User: A lone tryptophan sits in a proline-rich loop at one edge of the site on this target, a bacterial DUF2249 domain-containing protein. The binder is an antibody Fv.

Target: MSAGGAGKPLEIFETIDARGWEPPQPMMRVLDTLERLPRGKKVIMLLHCEPRPLFRVLKNNSFDYRCRFVPDGHFEITIWHYADTLATSADLD

Starting binder: VH: QVQLVQSGAEVKKPGASVKVSCKASGYNFTQGDINWVRQAPGQGLEWMGEIFFLLRKTYYDEKFQGRVTMTRDTSISTAYMELSRLRSDDTAVYYCARMPNEYESGMDYWGQGTTVTVSS VL: DIQMTQSPSFLSASVGDRVTITCRASQSVYSELAWYQQKPEKAPKRLIYKGSNLQSGVPSRFSGSGSGTEFTLTISSLQPEDFATYYCQQDEDLPITFGQGTKLEIK

Predicted structure:
């Protein structure tokens, strides 16, 4: 269990709307953003396809993520440093 | 047209090193990952490792940890794989191959292969 | 590591036959599977990506299906140029792993 102040959702560092972009532009953009991502914050990315190769990259580079298919027909990917996962686990539901 | 052209065949003695090159053309070299795969005579395909250009990282199969180094020179669009402390069971054809993007799986373009023979 | 097991290892068939090759993963790879054809002394050629997507330039007699742990490659009407070794490969997780191969021979 995280420390007593850890019940709050992570703040958004950046939102990337990459729906309709040609690959590999979405991966290039999000990885550039993640190089600058501070601890305690998250990135949100919107895509039209589920990018499982990106998820492999994230997993292998100490990032964690959540991917949801949302009602208007796109994927919403939320990405944060794995070290923050304990701080966010209570709020991801 | 995407093309991967590898360096020529090598004959090596046990204990030596080999460095295989893979020159890419027809795409932006920094936008596709290069993988190295080998195939011993009469055997299947064996993944050795991957250069992931966007994060400037390499990933190796543990089987090759400590013996393999994968590098790149983006100014000439060339990837390299160096395998050290060669043994006779390293005799194989070595391929470079491109993994294209986040919406596909597998390797869409392969080099022609480089035969490395390790014999005493 | 995710082990990929192909069956059969050998297949003998006639021109015109329908052939099916199965690939089983030791854990779910979702749809992160590719199929390759390899002819002697040639590099592998990708036929199918993401389990079921036909690579541009590959004849429509080739198809892929499946997800999770079980995948199939089907050739609907075998042609003389299809005699080769076929491999499946997963890239859901590192290390990337291949099936052991299926050698398809002409009767």
């Amino acid at each position: 269990m995280s420390a007593g102040g850890a019940g709050k959702p992570l703040e958004i560092f950046e939102t990337i709307d990459a729906r309709g972009w040609e690959p590999p532009q979405p991966m290039m953009r999000v990885l550039d953003t993640l190089e600058r991502l501070p601890r305690g914050k998250k990135v949100i990315m919107l895509l039209h396809c589920e990018p499982r190769p990106l998820f492999r990259v994230l997993k292998n580079n100490s990032f964690d993520y959540r991917c949801r298919f949302v009602p208007d027909g796109h994927f919403e990917i939320t990405i944060w440093h794995y070290a923050d996962t304990l701080a966010t686990s209570a709020d991801l539901d | 047209q995407v093309q991967l052209v590898q360096s020529g065949a090598e004959v090596k003695k046990p204990g030596a090193s080999v460095k295989v090159s893979c020159k890419a053309s027809g795409y932006n070299f920094t936008q596709g990952d290069i993988n190295w795969v080998r195939q011993a005579p009469g055997q299947g395909l064996e993944w050795m490792g991957e250069i992931f250009f966007l994060l400037r990282k390499t990933y190796y199969d543990e089987k090759f940890q400590g013996r393999v180094t994968m590098t790149r020179d983006t100014s000439i669009s060339t990837a390299y794989m160096e395998l050290s402390r060669l043994r006779s069971d390293d005799t194989a054809v070595y391929y470079c191959a491109r993994m294209p993007n986040e919406y596909e799986s597998g390797m869409d373009y392969w080099g022609q292969g480089t035969t490395v023979t390790v014999s005493s | 590591d995710i082990q990929m097991t192909q069956s059969p290892s050998f297949l003998s068939a006639s021109v015109g036959d329908r052939v099916t090759i199965t690939c089983r993963a030791s854990q779910s790879v979702y749809s992160e599977l590719a199929w390759y054809q390899q002819k002697p002394e040639k590099a592998p050629k990708r036929l199918i990506y993401k389990g079921s997507n036909l690579q541009s330039g590959v004849p429509s007699r080739f198809s892929g299906s499946g997800s999770g742990t079980e995948f199939t490659l089907t050739i609907s009407s075998l042609q003389p140029e299809d005699f080769a070794t076929y491999y499946c490969q997963q890239d859901e997780d590192l290390p990337i792993t291949f099936g052991q191969g299926t050698k398809l021979e002409i009767k």

How do they meet?

Reply: The structures and binding effects here are all computed, not measured. VH CDR2 lies against the target's helices, VH CDR3 meets the loops around P23 and H48, and VL faces the basic residues R52, R56 and K59. Numbering is sequential along each chain. Binder residues are marked VH or VL, and the reference is the best design so far.

User: How does VL E92I change affinity for the target?

Reply: It is predicted to lower it sharply. The glutamate forms a salt bridge with target R52, which isoleucine cannot do. The candidate has no reliable pose, so blaming the lost charge pair is an inference.

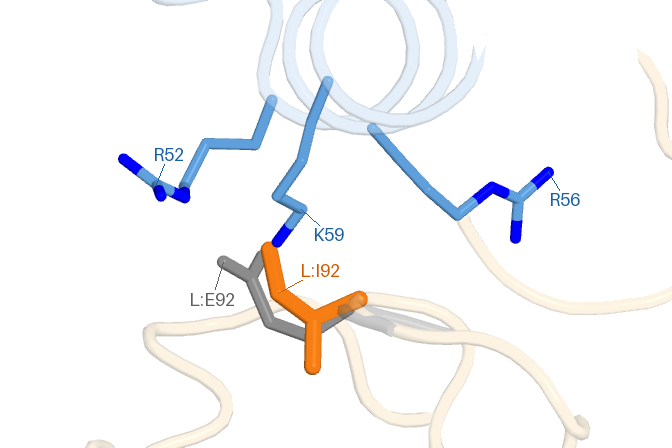
VL E92I laid onto the reference pose, with the old side chain gray, the new one orange, and target R52, R56 and K59 blue. In every panel, a dashed line is a polar contact in that particular model; the text follows the consensus of the predictions, so the two can differ.

User: What does VH N101D do to the strength of the complex?

Reply: It weakens the modelled complex. The asparagine rests against target P23. Aspartate has a similar shape, but its charge may be unwelcome beside a nonpolar ring. Its own placement is uncertain.

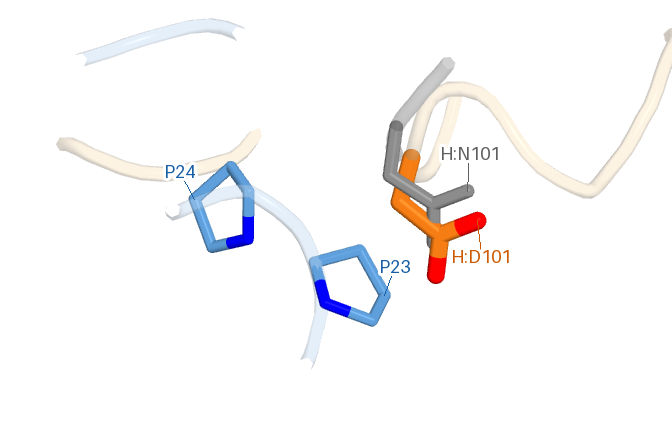
VH N101D beside target P23 and P24.

User: Does VH Y103F make this binder stickier?

Reply: Yes, it is predicted to be stickier, and it becomes the reference. Phenylalanine keeps the tyrosine's contacts with target P23, H48, C49 and P51, and adds L47. Without the hydroxyl, the ring may settle more easily against that nonpolar side chain.

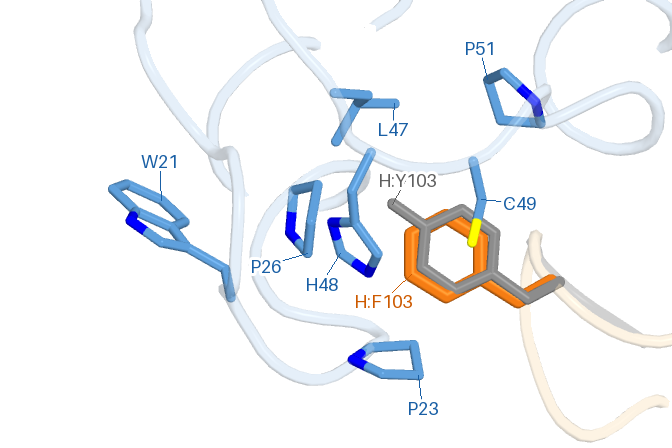
VH Y103F among target P23, L47, H48, C49 and P51.

User: True or false: VH E104D/VL L94I would cost some binding.

Reply: True, the predicted loss is large. VH E104 only grazes target P53, while VL L94 lies against R56. Both mutations keep the chemistry but alter the shape. With no dependable pose, neither can be singled out.

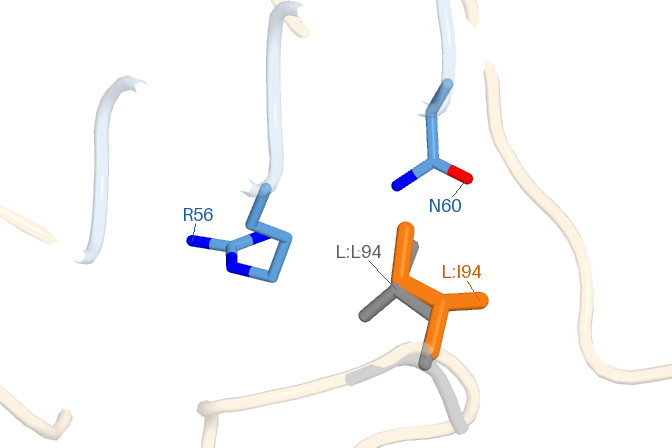
VL L94I near target R56 and N60.

User: How does VL Y30D change affinity?

Reply: Computed affinity falls steeply. The tyrosine lies against target R52, and the aspartate cannot be placed with confidence. An acid can pair with arginine, but here the broad aromatic surface may matter more.

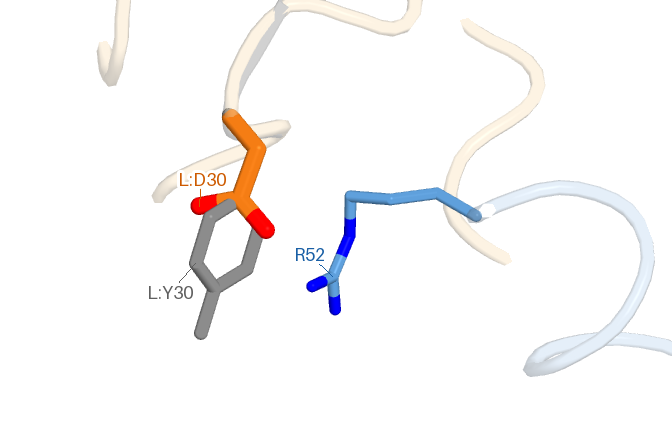
VL Y30D laid onto the reference pose beside target R52.

User: What does VH E102V do to the complex?

Reply: It is predicted to weaken it. The glutamate touches target P24, M27 and P51 and hydrogen-bonds to the M27 backbone. Valine, shorter and nonpolar, keeps only the packing against M27. VH Q31, N101 and F103 also lose touch with target P24, P23 and L47, respectively, suggesting that the glutamate helps seat its neighbours.

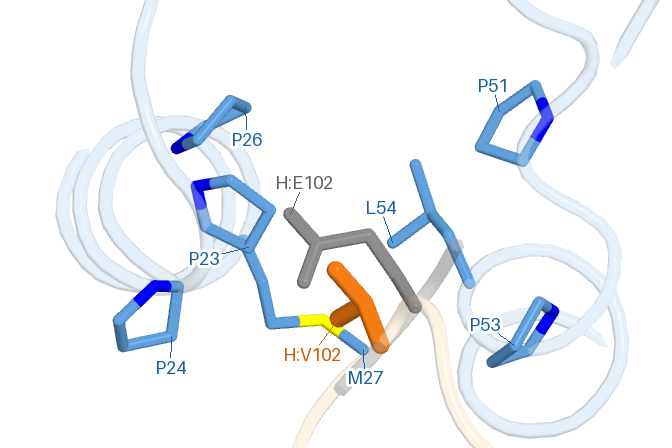
VH E102V near target P24, M27 and P51.

User: Does VH N101Q make the binder stickier?

Reply: No, it is expected to be far less sticky. Glutamine keeps the amide but is one carbon longer, perhaps too long for the spot where asparagine meets target P23. There is no trustworthy pose to confirm that.

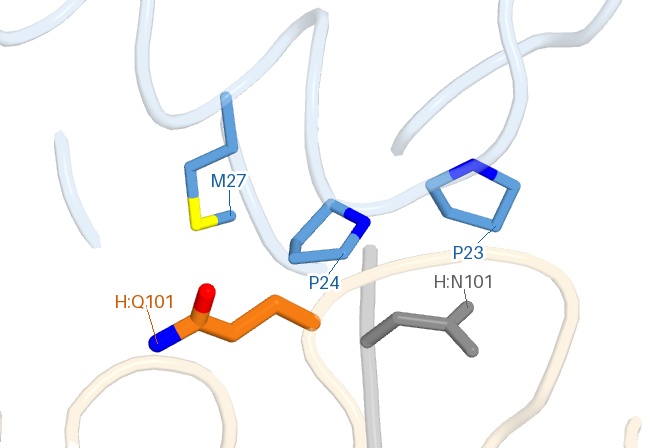
VH N101Q laid onto the reference pose near target P23, P24 and M27.

User: True or false: VL E92Q would cost some binding.

Reply: True, much of the predicted binding goes, and the pose is uncertain. Glutamine is nearly the size of glutamate but cannot form the salt bridge to target R52, which points to charge as the requirement.

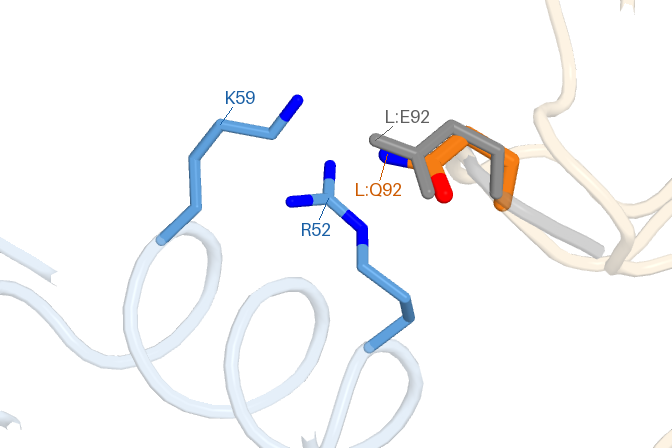
VL E92Q beside target R52 and K59.

User: How does VL E32R/D93W change affinity?

Reply: It lowers predicted affinity greatly. In the reference, VL E32 contacts target R52, and VL D93 just brushes R56 and K59. The new arginine could repel this basic patch, and the tryptophan could crowd it. No reliable pose emerges, and the two effects cannot be separated.

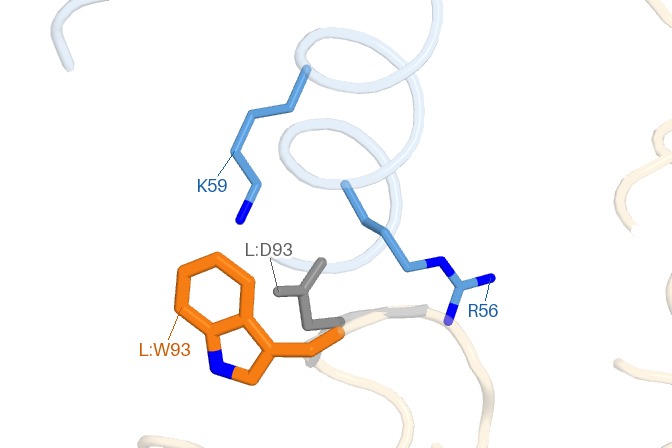
VL D93W laid onto the reference pose near target R56 and K59.

User: What does VL E92L do to the complex?

Reply: It weakens it severely in the prediction, leaving no clear pose. Leucine, like isoleucine and glutamine, removes the negative charge facing target R52, the likely common cause.

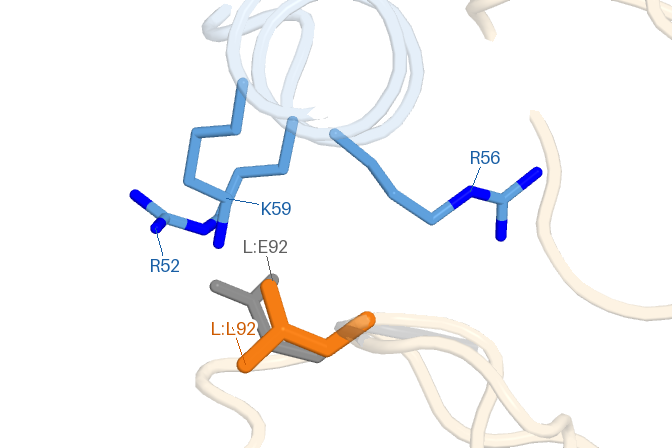
VL E92L laid onto the reference pose near target R52, R56 and K59.

User: Does VH E102L make the binder stickier?

Reply: No, it is modelled as much less sticky. Leucine reaches further than valine, but neither can replace the glutamate's hydrogen bond to the target M27 backbone. Without a settled pose, it is unclear why leucine fares worse.

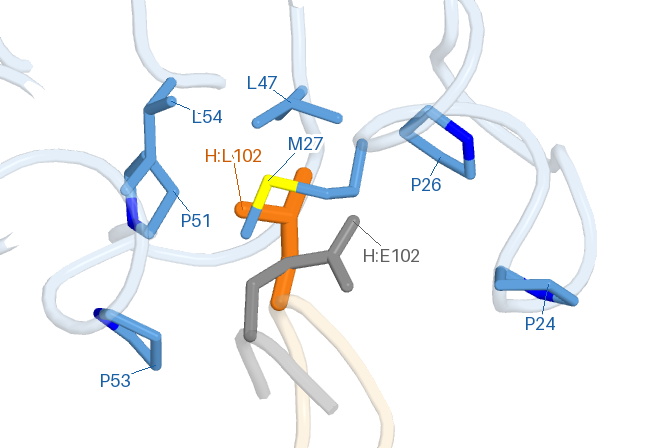
VH E102L near target P24, M27 and P51.

User: True or false: VH P100A would cost some binding.

Reply: False; it gains predicted binding and becomes the reference. Neither residue steadily touches the target, and VH F103 even loses its contact with target P51, so the contacts do not explain the gain. Removing proline's backbone constraint may let the loop sit more comfortably.

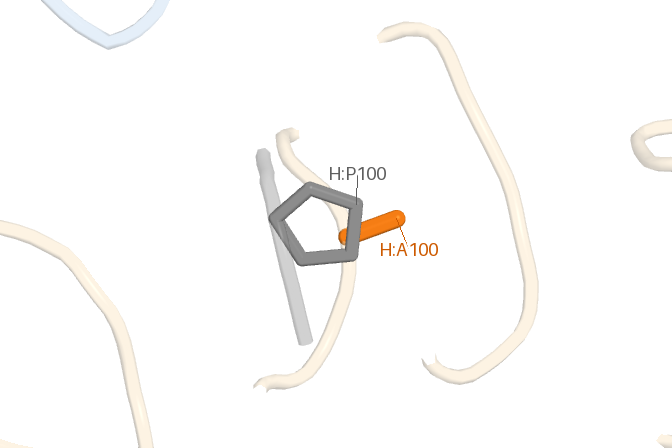
VH P100A, with no target residue close enough to draw.

User: How does VH L54Y/VL E32Q change affinity?

Reply: It raises predicted affinity, and both mutations enter the reference. The leucine touches target M27, M28 and L31. Tyrosine trades M27 for D32 and hydrogen-bonds to the M28 backbone, plausibly suiting a partly polar helix face. VL Q32 keeps the contact with target R52 and adds P53, while VH L55 loses target L31. Either mutation, or both, could account for the gain.

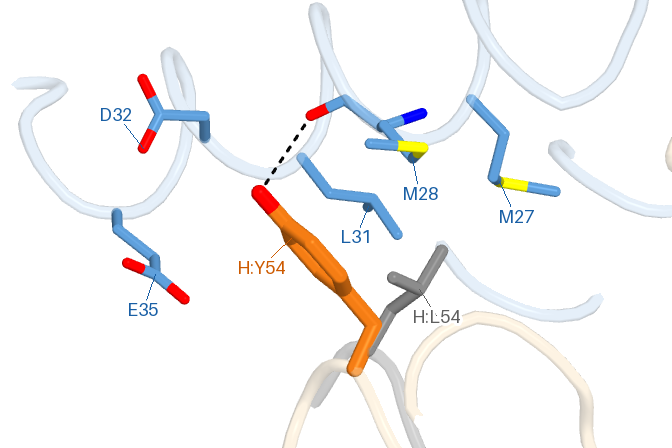
VH L54Y against target M27, M28, L31 and D32.

User: What does VH F103Y/VL Q32E do to the complex?

Reply: It weakens the computed complex. The restored tyrosine hydrogen-bonds to the backbone of target W21, the site's tryptophan, but loses L47. The restored glutamate loses target P53, and the salt bridge from VH E50 to target R56 also goes. This fits the earlier preference for phenylalanine, although each mutation's share is unknown.

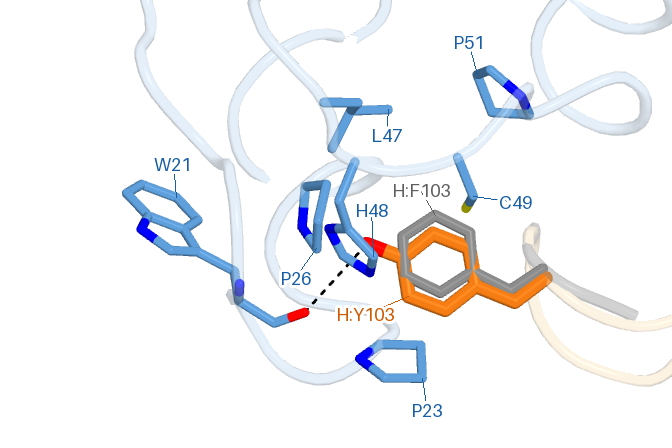
VH F103Y among target W21, P23, L47, H48 and C49.

User: Does VH F52L make the binder stickier?

Reply: No, it is predicted to be about equally sticky, so the reference keeps phenylalanine. The ring touches target L31 and V57, whereas leucine reaches only V57. A new hydrogen bond from VH Y59 to the target N60 backbone may compensate.

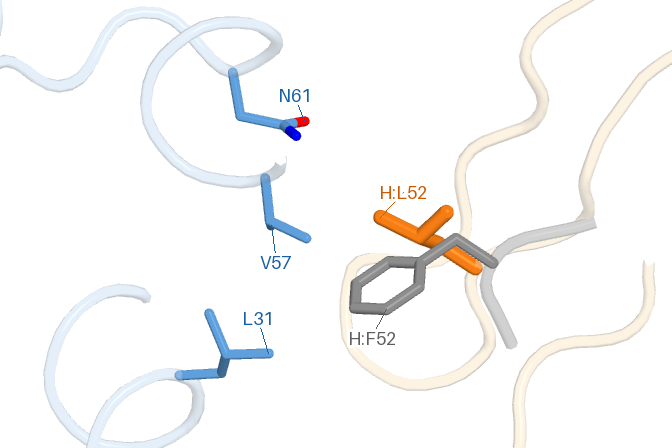
VH F52L near target L31, V57 and N61.

User: True or false: VH F103E/VL D91Y would cost some binding.

Reply: True, a large loss is expected. Of the ring's contacts with target P23, L47, H48 and C49, glutamate keeps only P23. VL Y91 retains the backbone hydrogen bond to target R56 but lacks the aspartate's salt bridge. Elsewhere, VH L55 gains target E35, but VH K57 loses its hydrogen bond to target N61, and VH N101 leaves P23. Lost packing and lost charge pairing may both contribute.

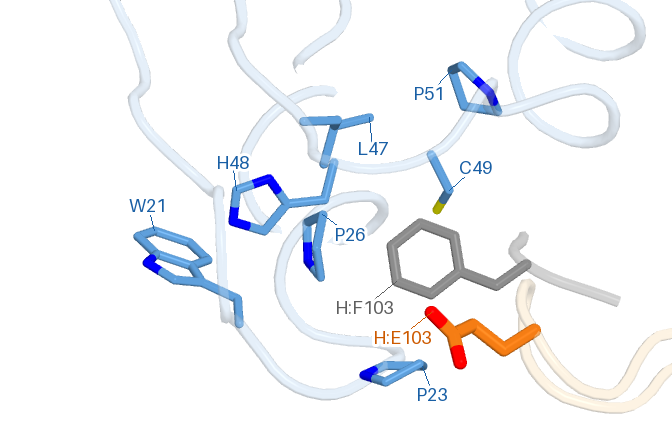
VH F103E among target P23, L47, H48 and C49.

User: Which design comes out best overall?

Reply: The one carrying VH L54Y/P100A/Y103F and VL E32Q. It is predicted to bind far better than the start, with a confidently modelled interface.

Its sequence: VH: QVQLVQSGAEVKKPGASVKVSCKASGYNFTQGDINWVRQAPGQGLEWMGEIFFYLRKTYYDEKFQGRVTMTRDTSISTAYMELSRLRSDDTAVYYCARMANEFESGMDYWGQGTTVTVSS VL: DIQMTQSPSFLSASVGDRVTITCRASQSVYSQLAWYQQKPEKAPKRLIYKGSNLQSGVPSRFSGSGSGTEFTLTISSLQPEDFATYYCQQDEDLPITFGQGTKLEIK

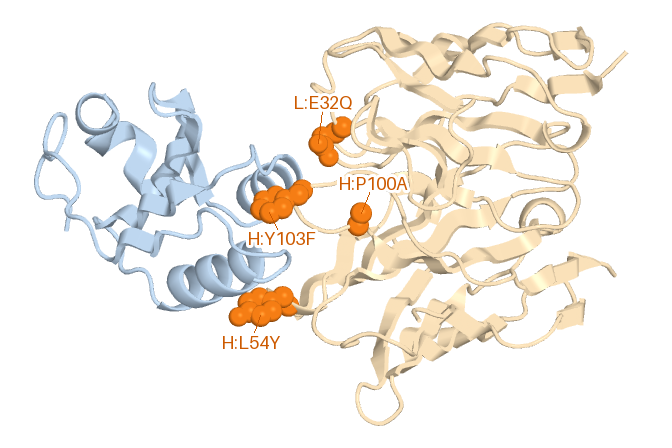
The final complex, with the target pale blue, the binder pale orange and the mutated side chains as orange spheres.

User: What does this target want from a binder?

Reply: The predictions favor acids facing its basic helix: VL E92 for target R52, VH E50 and VL D91 for R56, and VL D93 for K59. Of these, only VL E92 is tested alone. Target R52 also seems to prefer the aromatic VL Y30 to another acid.

Around the target's loops, they favor a small neutral amide at VH 101, a glutamate at VH 102 reaching the target M27 backbone, and a nonpolar ring at VH 103, with alanine over proline at VH 100. VH Y54 and VL Q32 are favored as a pair, while VH 52 accepts phenylalanine or leucine.

They argue against neutralizing VL 92, placing a hydrophobic side chain at VH 102, and lengthening or acidifying VH 101. At this interface, even a conservative mutation can carry a large predicted cost.